Student: The binder covers a stretch of helix and an adjoining glycine-rich loop on its target, a DUF1320 domain-containing protein, where nonpolar side chains lie among charged ones.

The target sequence is MGFASRGDLLARSNARRLAQLAVPADMDMVPDDALRIAIAGGGLSAFTDDEQAAITLALDAIDRALADADALLLSYGVAATARTTLLARLSSTVALYYLQGAERMTDDVRRAYESALETLKANARGEVDLTPPEETDPPPSDDLAVIESGPSRFGHARKCGDWQ

The starting minibinder, of 93 residues, is SEEAARRARGFNLAESIAVMLVRLKRAMRERGELTEEAEEAFSRLFDVLYHLMEDAKENAPPREEVRVLERLVEAMRADPYEGFRLAVEEFLN

In silico complex, binder last:
Amino acid sequence: MGFASRGDLLARSNARRLAQLAVPADMDMVPDDALRIAIAGGGLSAFTDDEQAAITLALDAIDRALADADALLLSYGVAATARTTLLARLSSTVALYYLQGAERMTDDVRRAYESALETLKANARGEVDLTPPEETDPPPSDDLAVIESGPSRFGHARKCGDWQ
Amino acid sequence: SEEAARRARGFNLAESIAVMLVRLKRAMRERGELTEEAEEAFSRLFDVLYHLMEDAKENAPPREEVRVLERLVEAMRADPYEGFRLAVEEFLN
Repeated sequence: MGFASRGDLLARSNARRLAQLAVPADMDMVPDDALRIAIAGGGLSAFTDDEQAAITLALDAIDRALADADALLLSYGVAATARTTLLARLSSTVALYYLQGAERMTDDVRRAYESALETLKANARGEVDLTPPEETDPPPSDDLAVIESGPSRFGHARKCGDWQ
Repeated sequence: SEEAARRARGFNLAESIAVMLVRLKRAMRERGELTEEAEEAFSRLFDVLYHLMEDAKENAPPREEVRVLERLVEAMRADPYEGFRLAVEEFLN
């Protein structure tokens, strides 16, 4: 596994957008629910053969973008075994940029990529440290993946009395 | 260990619910029942199930959470529409 997982890339975007970016535009519908299940490591047997093929293509595109991002980080001298939340964020930012392509590029994605490059250059010059002793960082903030967020009371206190 | 068993159980229950929700969503689409509101609810539920599956890989879900998932699986097997309604109530409200 490289500096970022498929799940890290999903968190940097959302399932619908990631499906749109990762599958050829002329293929009908990759269900975003399918992509979520696949990225979590779940089985796809509930999906049609065409849907499974599209998901396979999407995962292949995602994996290539992540591998290209890994190569970029390595080229700036990041140790291949280093694993930090910051590296995962930087790598997934770079991978998202690669998936966007020139015709779908937005200012936000381009600026994030350019900022990631500056950070990588600064690390290579010794001006920042991308591998500090690990403190638990907060989870990535809720860009588009926080559908659960409403009253976020799932867990022990939420509504378990409603059963019975 | 009990915690490892609970991790696997949580993952498998969340996956089972996700699979049943995929089948229900497809059936509702074919029947013309998939409203904008239902689409949104399905999308939110799949995101919750994604996080439950991911979390279960590393952390044993609390026993109460496992019991909720077990009841949802049973409800969906008996009546997918009621199971969907209960999942919305449990996870989204």

How do they meet?

Tutor: Binder helices 1 and 2 lie against the target from Asp33 to Glu51, and helix 4 reaches target Arg158. All structures and outcomes here are computed rather than measured, with each effect drawn from a comparison of predicted interfaces.

Student: What does the first trial, D47L+E90S, do to the binder?

Tutor: It ranks far worse than the start, our running best. Binder Asp47 on helix 2 grazes target Arg36, and binder Glu90 on helix 4 forms a salt bridge with target Arg158. With both replaced, no reliable pose emerges. Losing negative charge near arginines may hurt, but neither substitution can be blamed individually.

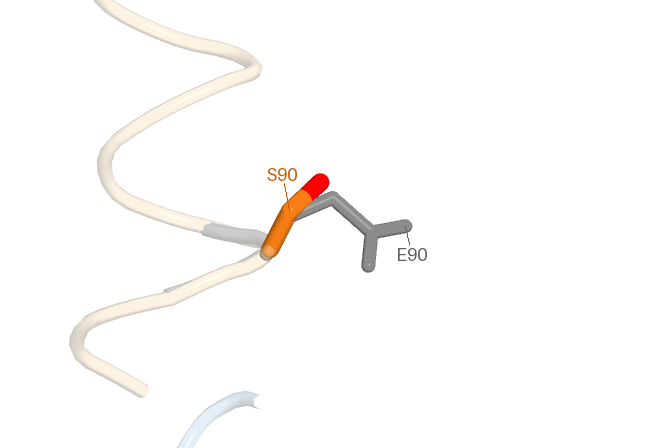
E90S, with the old binder laid onto the new pose and no target residue close enough to draw; close-ups show old side chains gray, new ones orange and target residues blue. In every panel, a dashed line is a polar contact in that particular model; some don't hold up in repeat predictions, and the text doesn't count them.

Student: What about S43R?

Tutor: That ranks far worse too. Binder Ser43, on helix 2, just brushes target Arg36, and the variant cannot be placed with confidence. A long, positive side chain may crowd or repel that arginine.

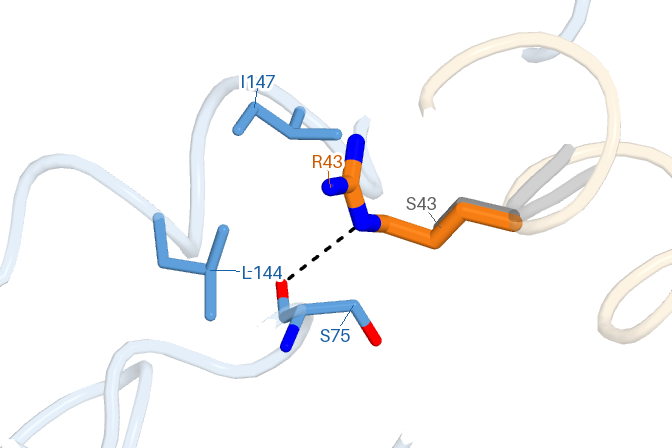
S43R with target Ser75, Leu144 and Ile147, the old binder laid onto the new pose.

Student: How does E15Q fare?

Tutor: It ranks worse. On helix 1, binder Glu15 rests against target Gly42 and hydrogen-bonds to the backbone of target Gly43. Glutamine leaves the pose uncertain. It is similar in size but neutral, so the loop's backbone may prefer a charged hydrogen-bond acceptor.

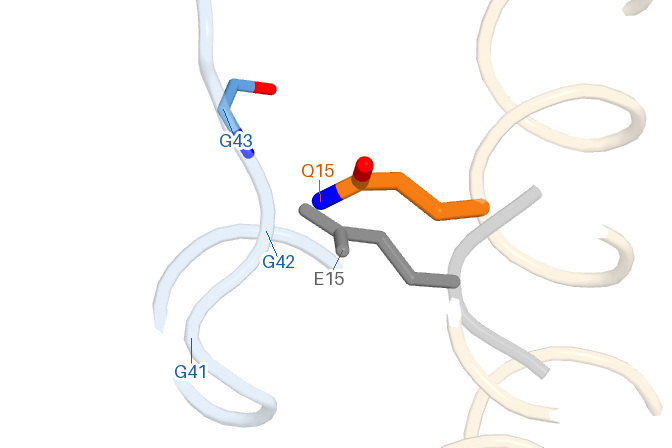
E15Q beside target Gly41, Gly42 and Gly43.

Student: And F46Y?

Tutor: The design ranks worse. Binder Phe46, on helix 2, lies against target Asp33 and Arg36, whereas the tyrosine version has no dependable placement. The added hydroxyl perhaps lacks room or a suitable partner.

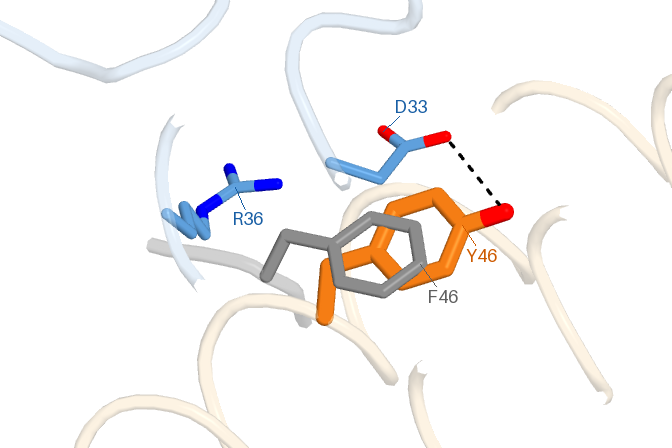
F46Y with target Asp33 and Arg36.

Student: What happens with L52W?

Tutor: It also ranks worse. Binder Leu52, on helix 2, has no lasting target contact, and tryptophan leaves the docking in doubt. Contacts don't explain this, though the large ring might disturb the binder's own packing.

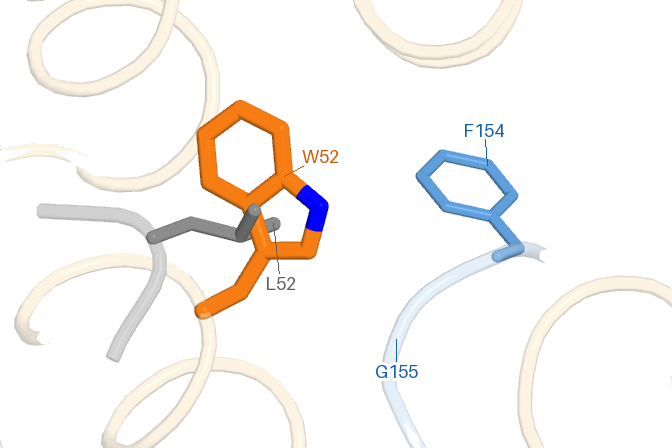
L52W near target Phe154 and Gly155.

Student: Where does V48H land?

Tutor: About level with the start, which remains the running best. Neither valine nor histidine at this helix 2 position holds a contact with the target. The pose shifts and binder Tyr50 loses touch with target Ile39, at no evident cost.

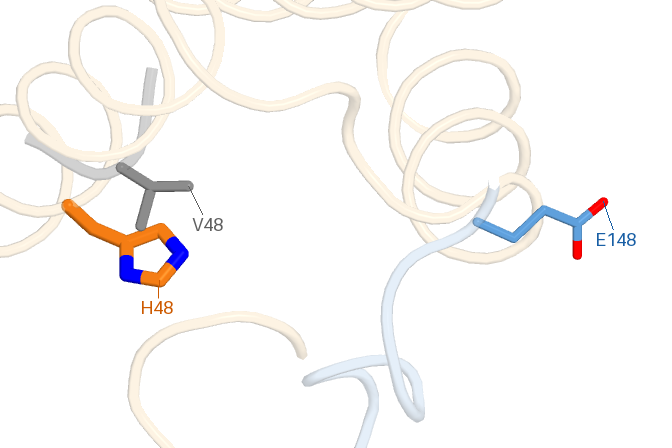
V48H near target Glu148.

Student: What does A18E do?

Tutor: It ranks far worse. Binder Ala18, on helix 1, sits against target Ile37, and no trustworthy pose appears with glutamate. A methyl group suits that nonpolar neighbour, while a longer, charged side chain probably struggles to fit and stay hydrated.

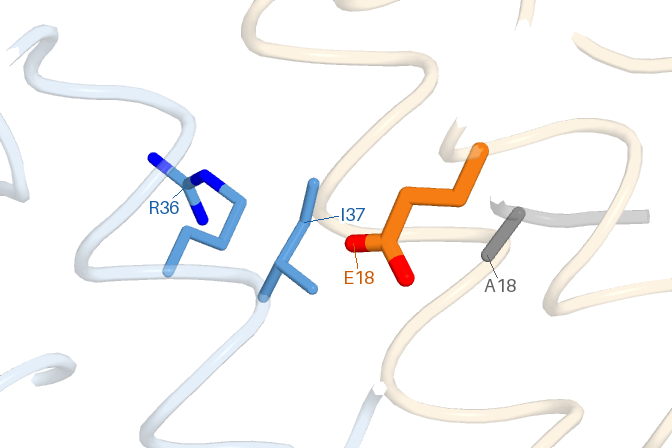
A18E beside target Arg36 and Ile37.

Student: And V48K?

Tutor: The ranking hardly moves, so valine stays. The pose shifts, but lysine finds no steady target partner. Together with the histidine result, this suggests that binder position 48 tolerates varied chemistry because it contributes little to the interface.

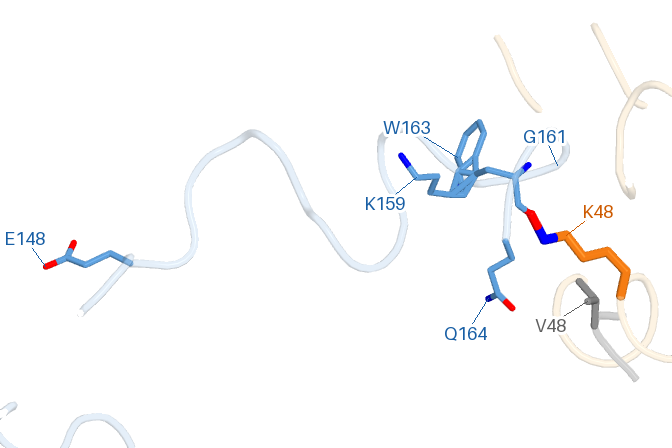
V48K with target Glu148, Lys159, Gly161, Trp163 and Gln164.

Student: How does V19L fare?

Tutor: It ranks far better and becomes the running best. On helix 1, binder Val19 only skims target Ala46, whereas leucine settles against it. The pose shifts, and binder Arg23 also meets that alanine. Leucine's extra reach plausibly closes a gap and buries more nonpolar surface.

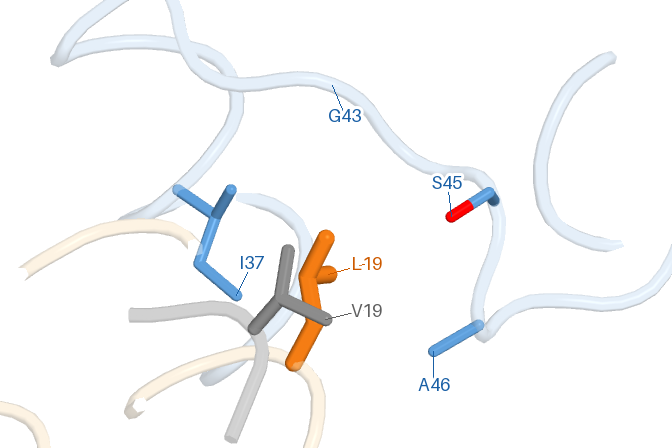
V19L with target Ile37, Gly43, Ser45 and Ala46.

Student: What does A87T do on that background?

Tutor: The design ranks better, so A87T is carried forward with V19L. Neither alanine nor threonine at this helix 4 position steadily touches the target. Elsewhere, binder Phe46 regains its starting contact with target Arg36. The effect may be indirect, and the contacts don't show how it arises.

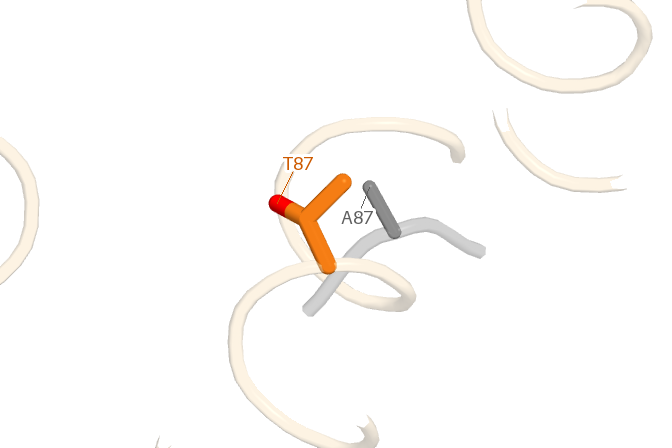
A87T, with no target residue close enough to draw.

Student: What about V68Y?

Tutor: It ranks about the same and is not kept. Binder Val68, on helix 3, leans on target Phe154. Tyrosine retains that contact and also reaches target Cys160 and Trp163, so touching more of the target need not improve a design.

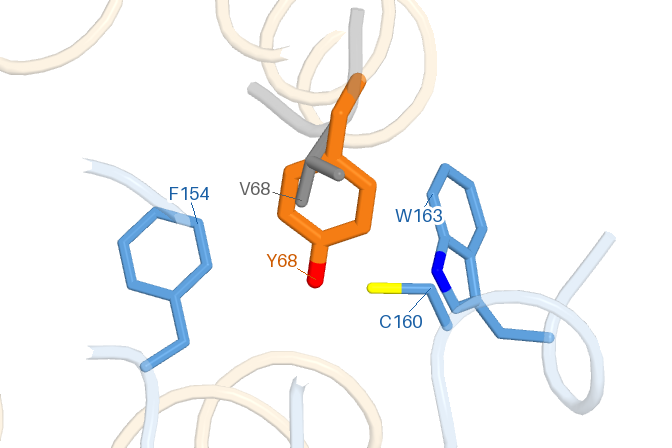
V68Y with target Phe154, Cys160 and Trp163, the old binder laid onto the new pose.

Student: And Y50I?

Tutor: That one ranks far worse. Binder Tyr50, on helix 2, spans target Leu10, Arg36, Ile39 and Ala40. Isoleucine keeps target Arg36 and Ala40 and adds Ile37, but gives up Leu10 and Ile39. In the shifted pose, binder Ala18, Phe46 and Val68 lose contacts, although binder Lys25 gains a salt bridge to target Asp33. A short, branched side chain apparently cannot replace the ring's reach.

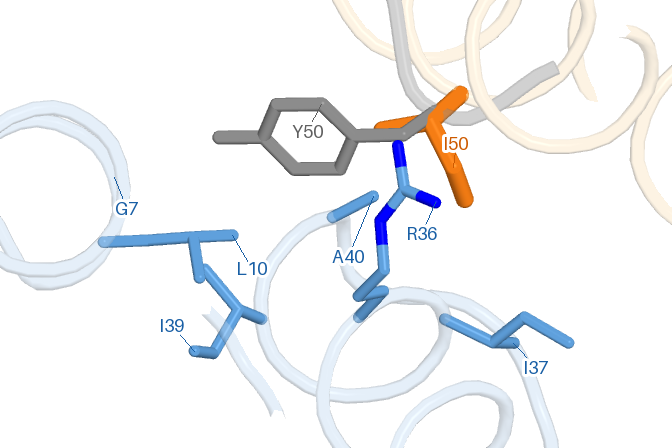
Y50I among target Gly7, Leu10, Arg36, Ile37, Ile39 and Ala40.

Student: How does the trial with S43D+D55S turn out?

Tutor: The pair ranks far worse. Both sit on helix 2. You might expect binder Asp43 to pair with target Arg36, which the serine brushes, but the binder adopts a different pose, with the aspartate hydrogen-bonded to target Tyr76. Binder position 55 has no steady target contact either way. Given S43R, position 43 may favor a small, neutral residue, though D55S could contribute here.

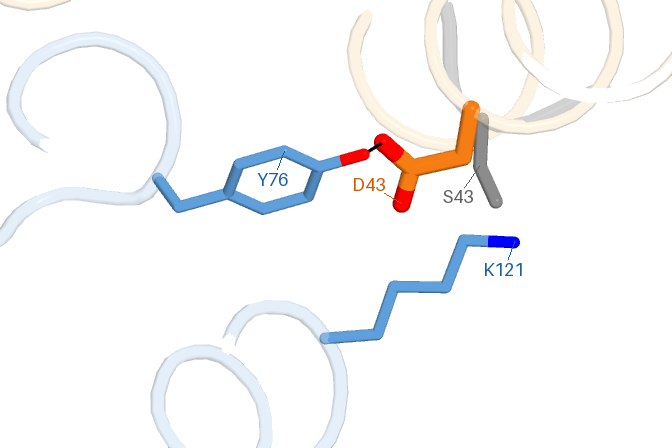
S43D with target Tyr76 and Lys121, the old binder laid onto the new pose.

Student: What happens with E54V+P62I?

Tutor: It ranks better, and both substitutions join the running best. On helix 2, binder Val54 contacts target Ala40, as the glutamate does. Binder Pro62, in a loop, grazes target Arg153, while isoleucine has no steady partner, and the pose shifts. Nonpolar valine may suit the alanine better, but this trial cannot divide the credit.

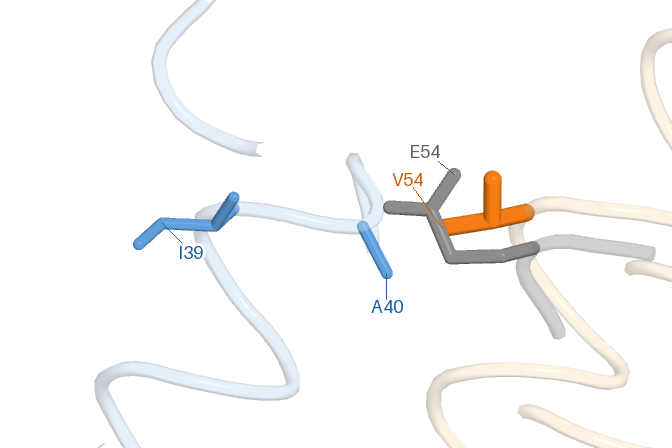
E54V beside target Ile39 and Ala40.

Student: Where does E64D land?

Tutor: Roughly level with the running best, so glutamate stays. The pose shifts, but neither acid at this helix 3 position consistently engages the target. Shortening the side chain while keeping its charge seems to matter little.

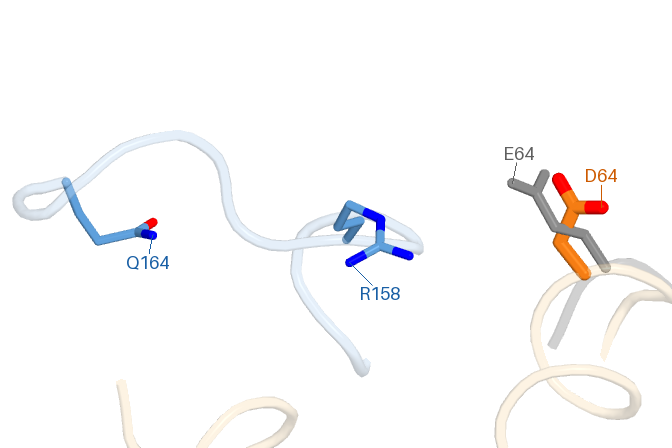
E64D near target Arg158 and Gln164.

Student: What about M53Y?

Tutor: With tyrosine, the design ranks far worse. Binder Met53, on helix 2, presses against target Ala40, and the variant has no convincing pose. Flexible methionine can presumably adapt to a close fit where a rigid ring cannot.

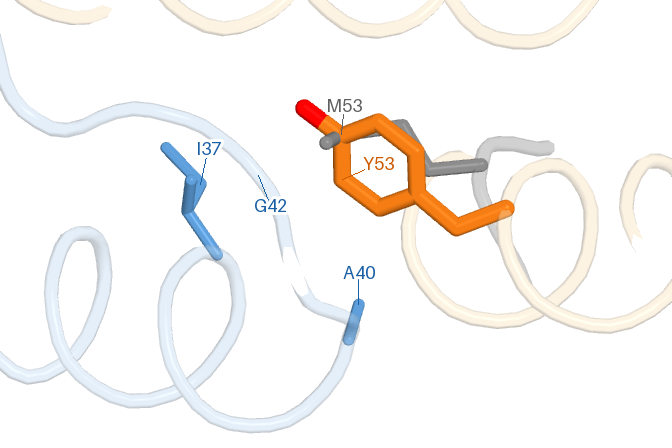
M53Y with target Ile37, Ala40 and Gly42.

Student: And V22H?

Tutor: It ranks far worse. Binder Val22, on helix 1, nestles against target Ala46 and Phe47. Histidine keeps the phenylalanine contact and touches and hydrogen-bonds to target Asp33, but the pose shifts. Binder Glu15 loses its packing against target Gly42, binder Arg23 leaves target Ala46, and binder Arg26 loses its hydrogen bond to that alanine's backbone. The larger, polar ring seems to pry helix 1 away from the target's loop.

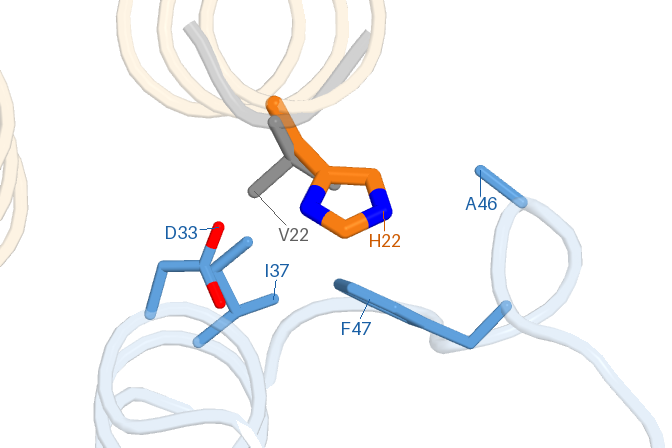
V22H with target Asp33, Ile37, Ala46 and Phe47.

Student: How does R71V fare?

Tutor: The ranking is essentially unchanged, and arginine stays. Neither side chain at this helix 3 position maintains a target contact, which may be why losing the charge matters so little.

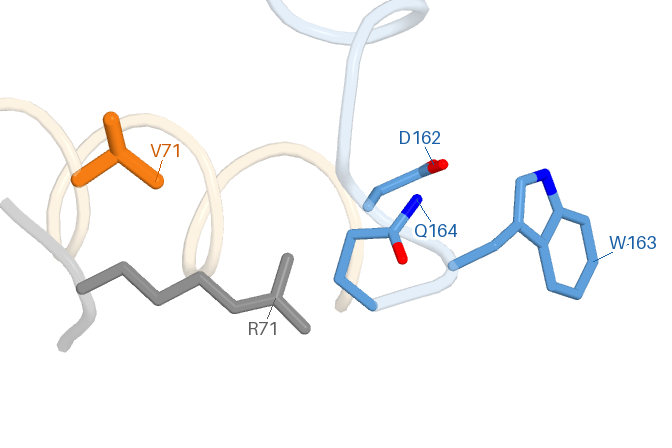
R71V near target Asp162, Trp163 and Gln164.

Student: Which design is best overall?

Tutor: The one carrying V19L+E54V+P62I+A87T. It ranks far better than the start, and its interface is predicted with confidence.

Its sequence is SEEAARRARGFNLAESIALMLVRLKRAMRERGELTEEAEEAFSRLFDVLYHLMVDAKENAPIREEVRVLERLVEAMRADPYEGFRLTVEEFLN

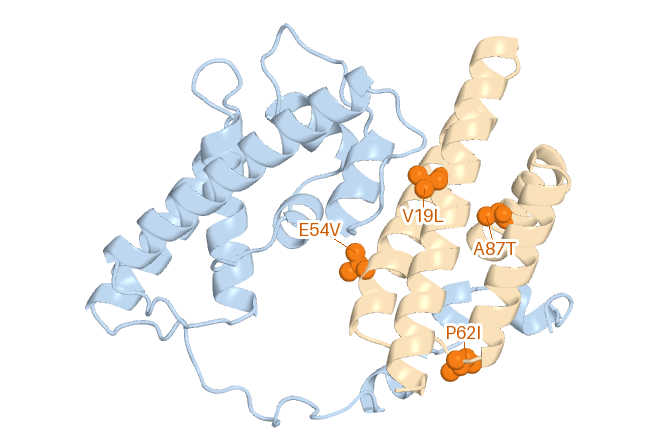
The whole final complex, with the target pale blue, the binder pale orange and side chains that differ from the start as orange spheres.

Student: So what does this target want from a binder?

Tutor: The predictions favor closely fitted nonpolar side chains bordered by polar contacts. On binder helix 1, that means small Ala18 against target Ile37, Leu19 reaching target Ala46, and compact Val22 against target Ala46 and Phe47. Binder Glu15 and Arg26 hydrogen-bond to the target loop's backbone, and the arginine also pairs with target Glu51.

On binder helix 2, they favor Phe46 against target Asp33 and Arg36, the broad Tyr50 ring reaching target Leu10 and Ile39, and flexible Met53 on target Ala40, which binder Val54 and Lys57 also contact. Binder Asp47 forms a salt bridge with target Arg36. Farther along, binder Glu65 pairs with target Arg153, and binder Leu69 and Phe91 meet target Phe154, though no trial tests those positions.

The predictions argue against a large charged residue at binder position 18, a polar ring at 22, a neutral amide at 15, tyrosine at 46 or 53, isoleucine at 50, tryptophan at 52 and probably charge at 43, and against removing the acids at 47 and 90 together. They favor keeping both helices seated on the target over adding contacts that displace them.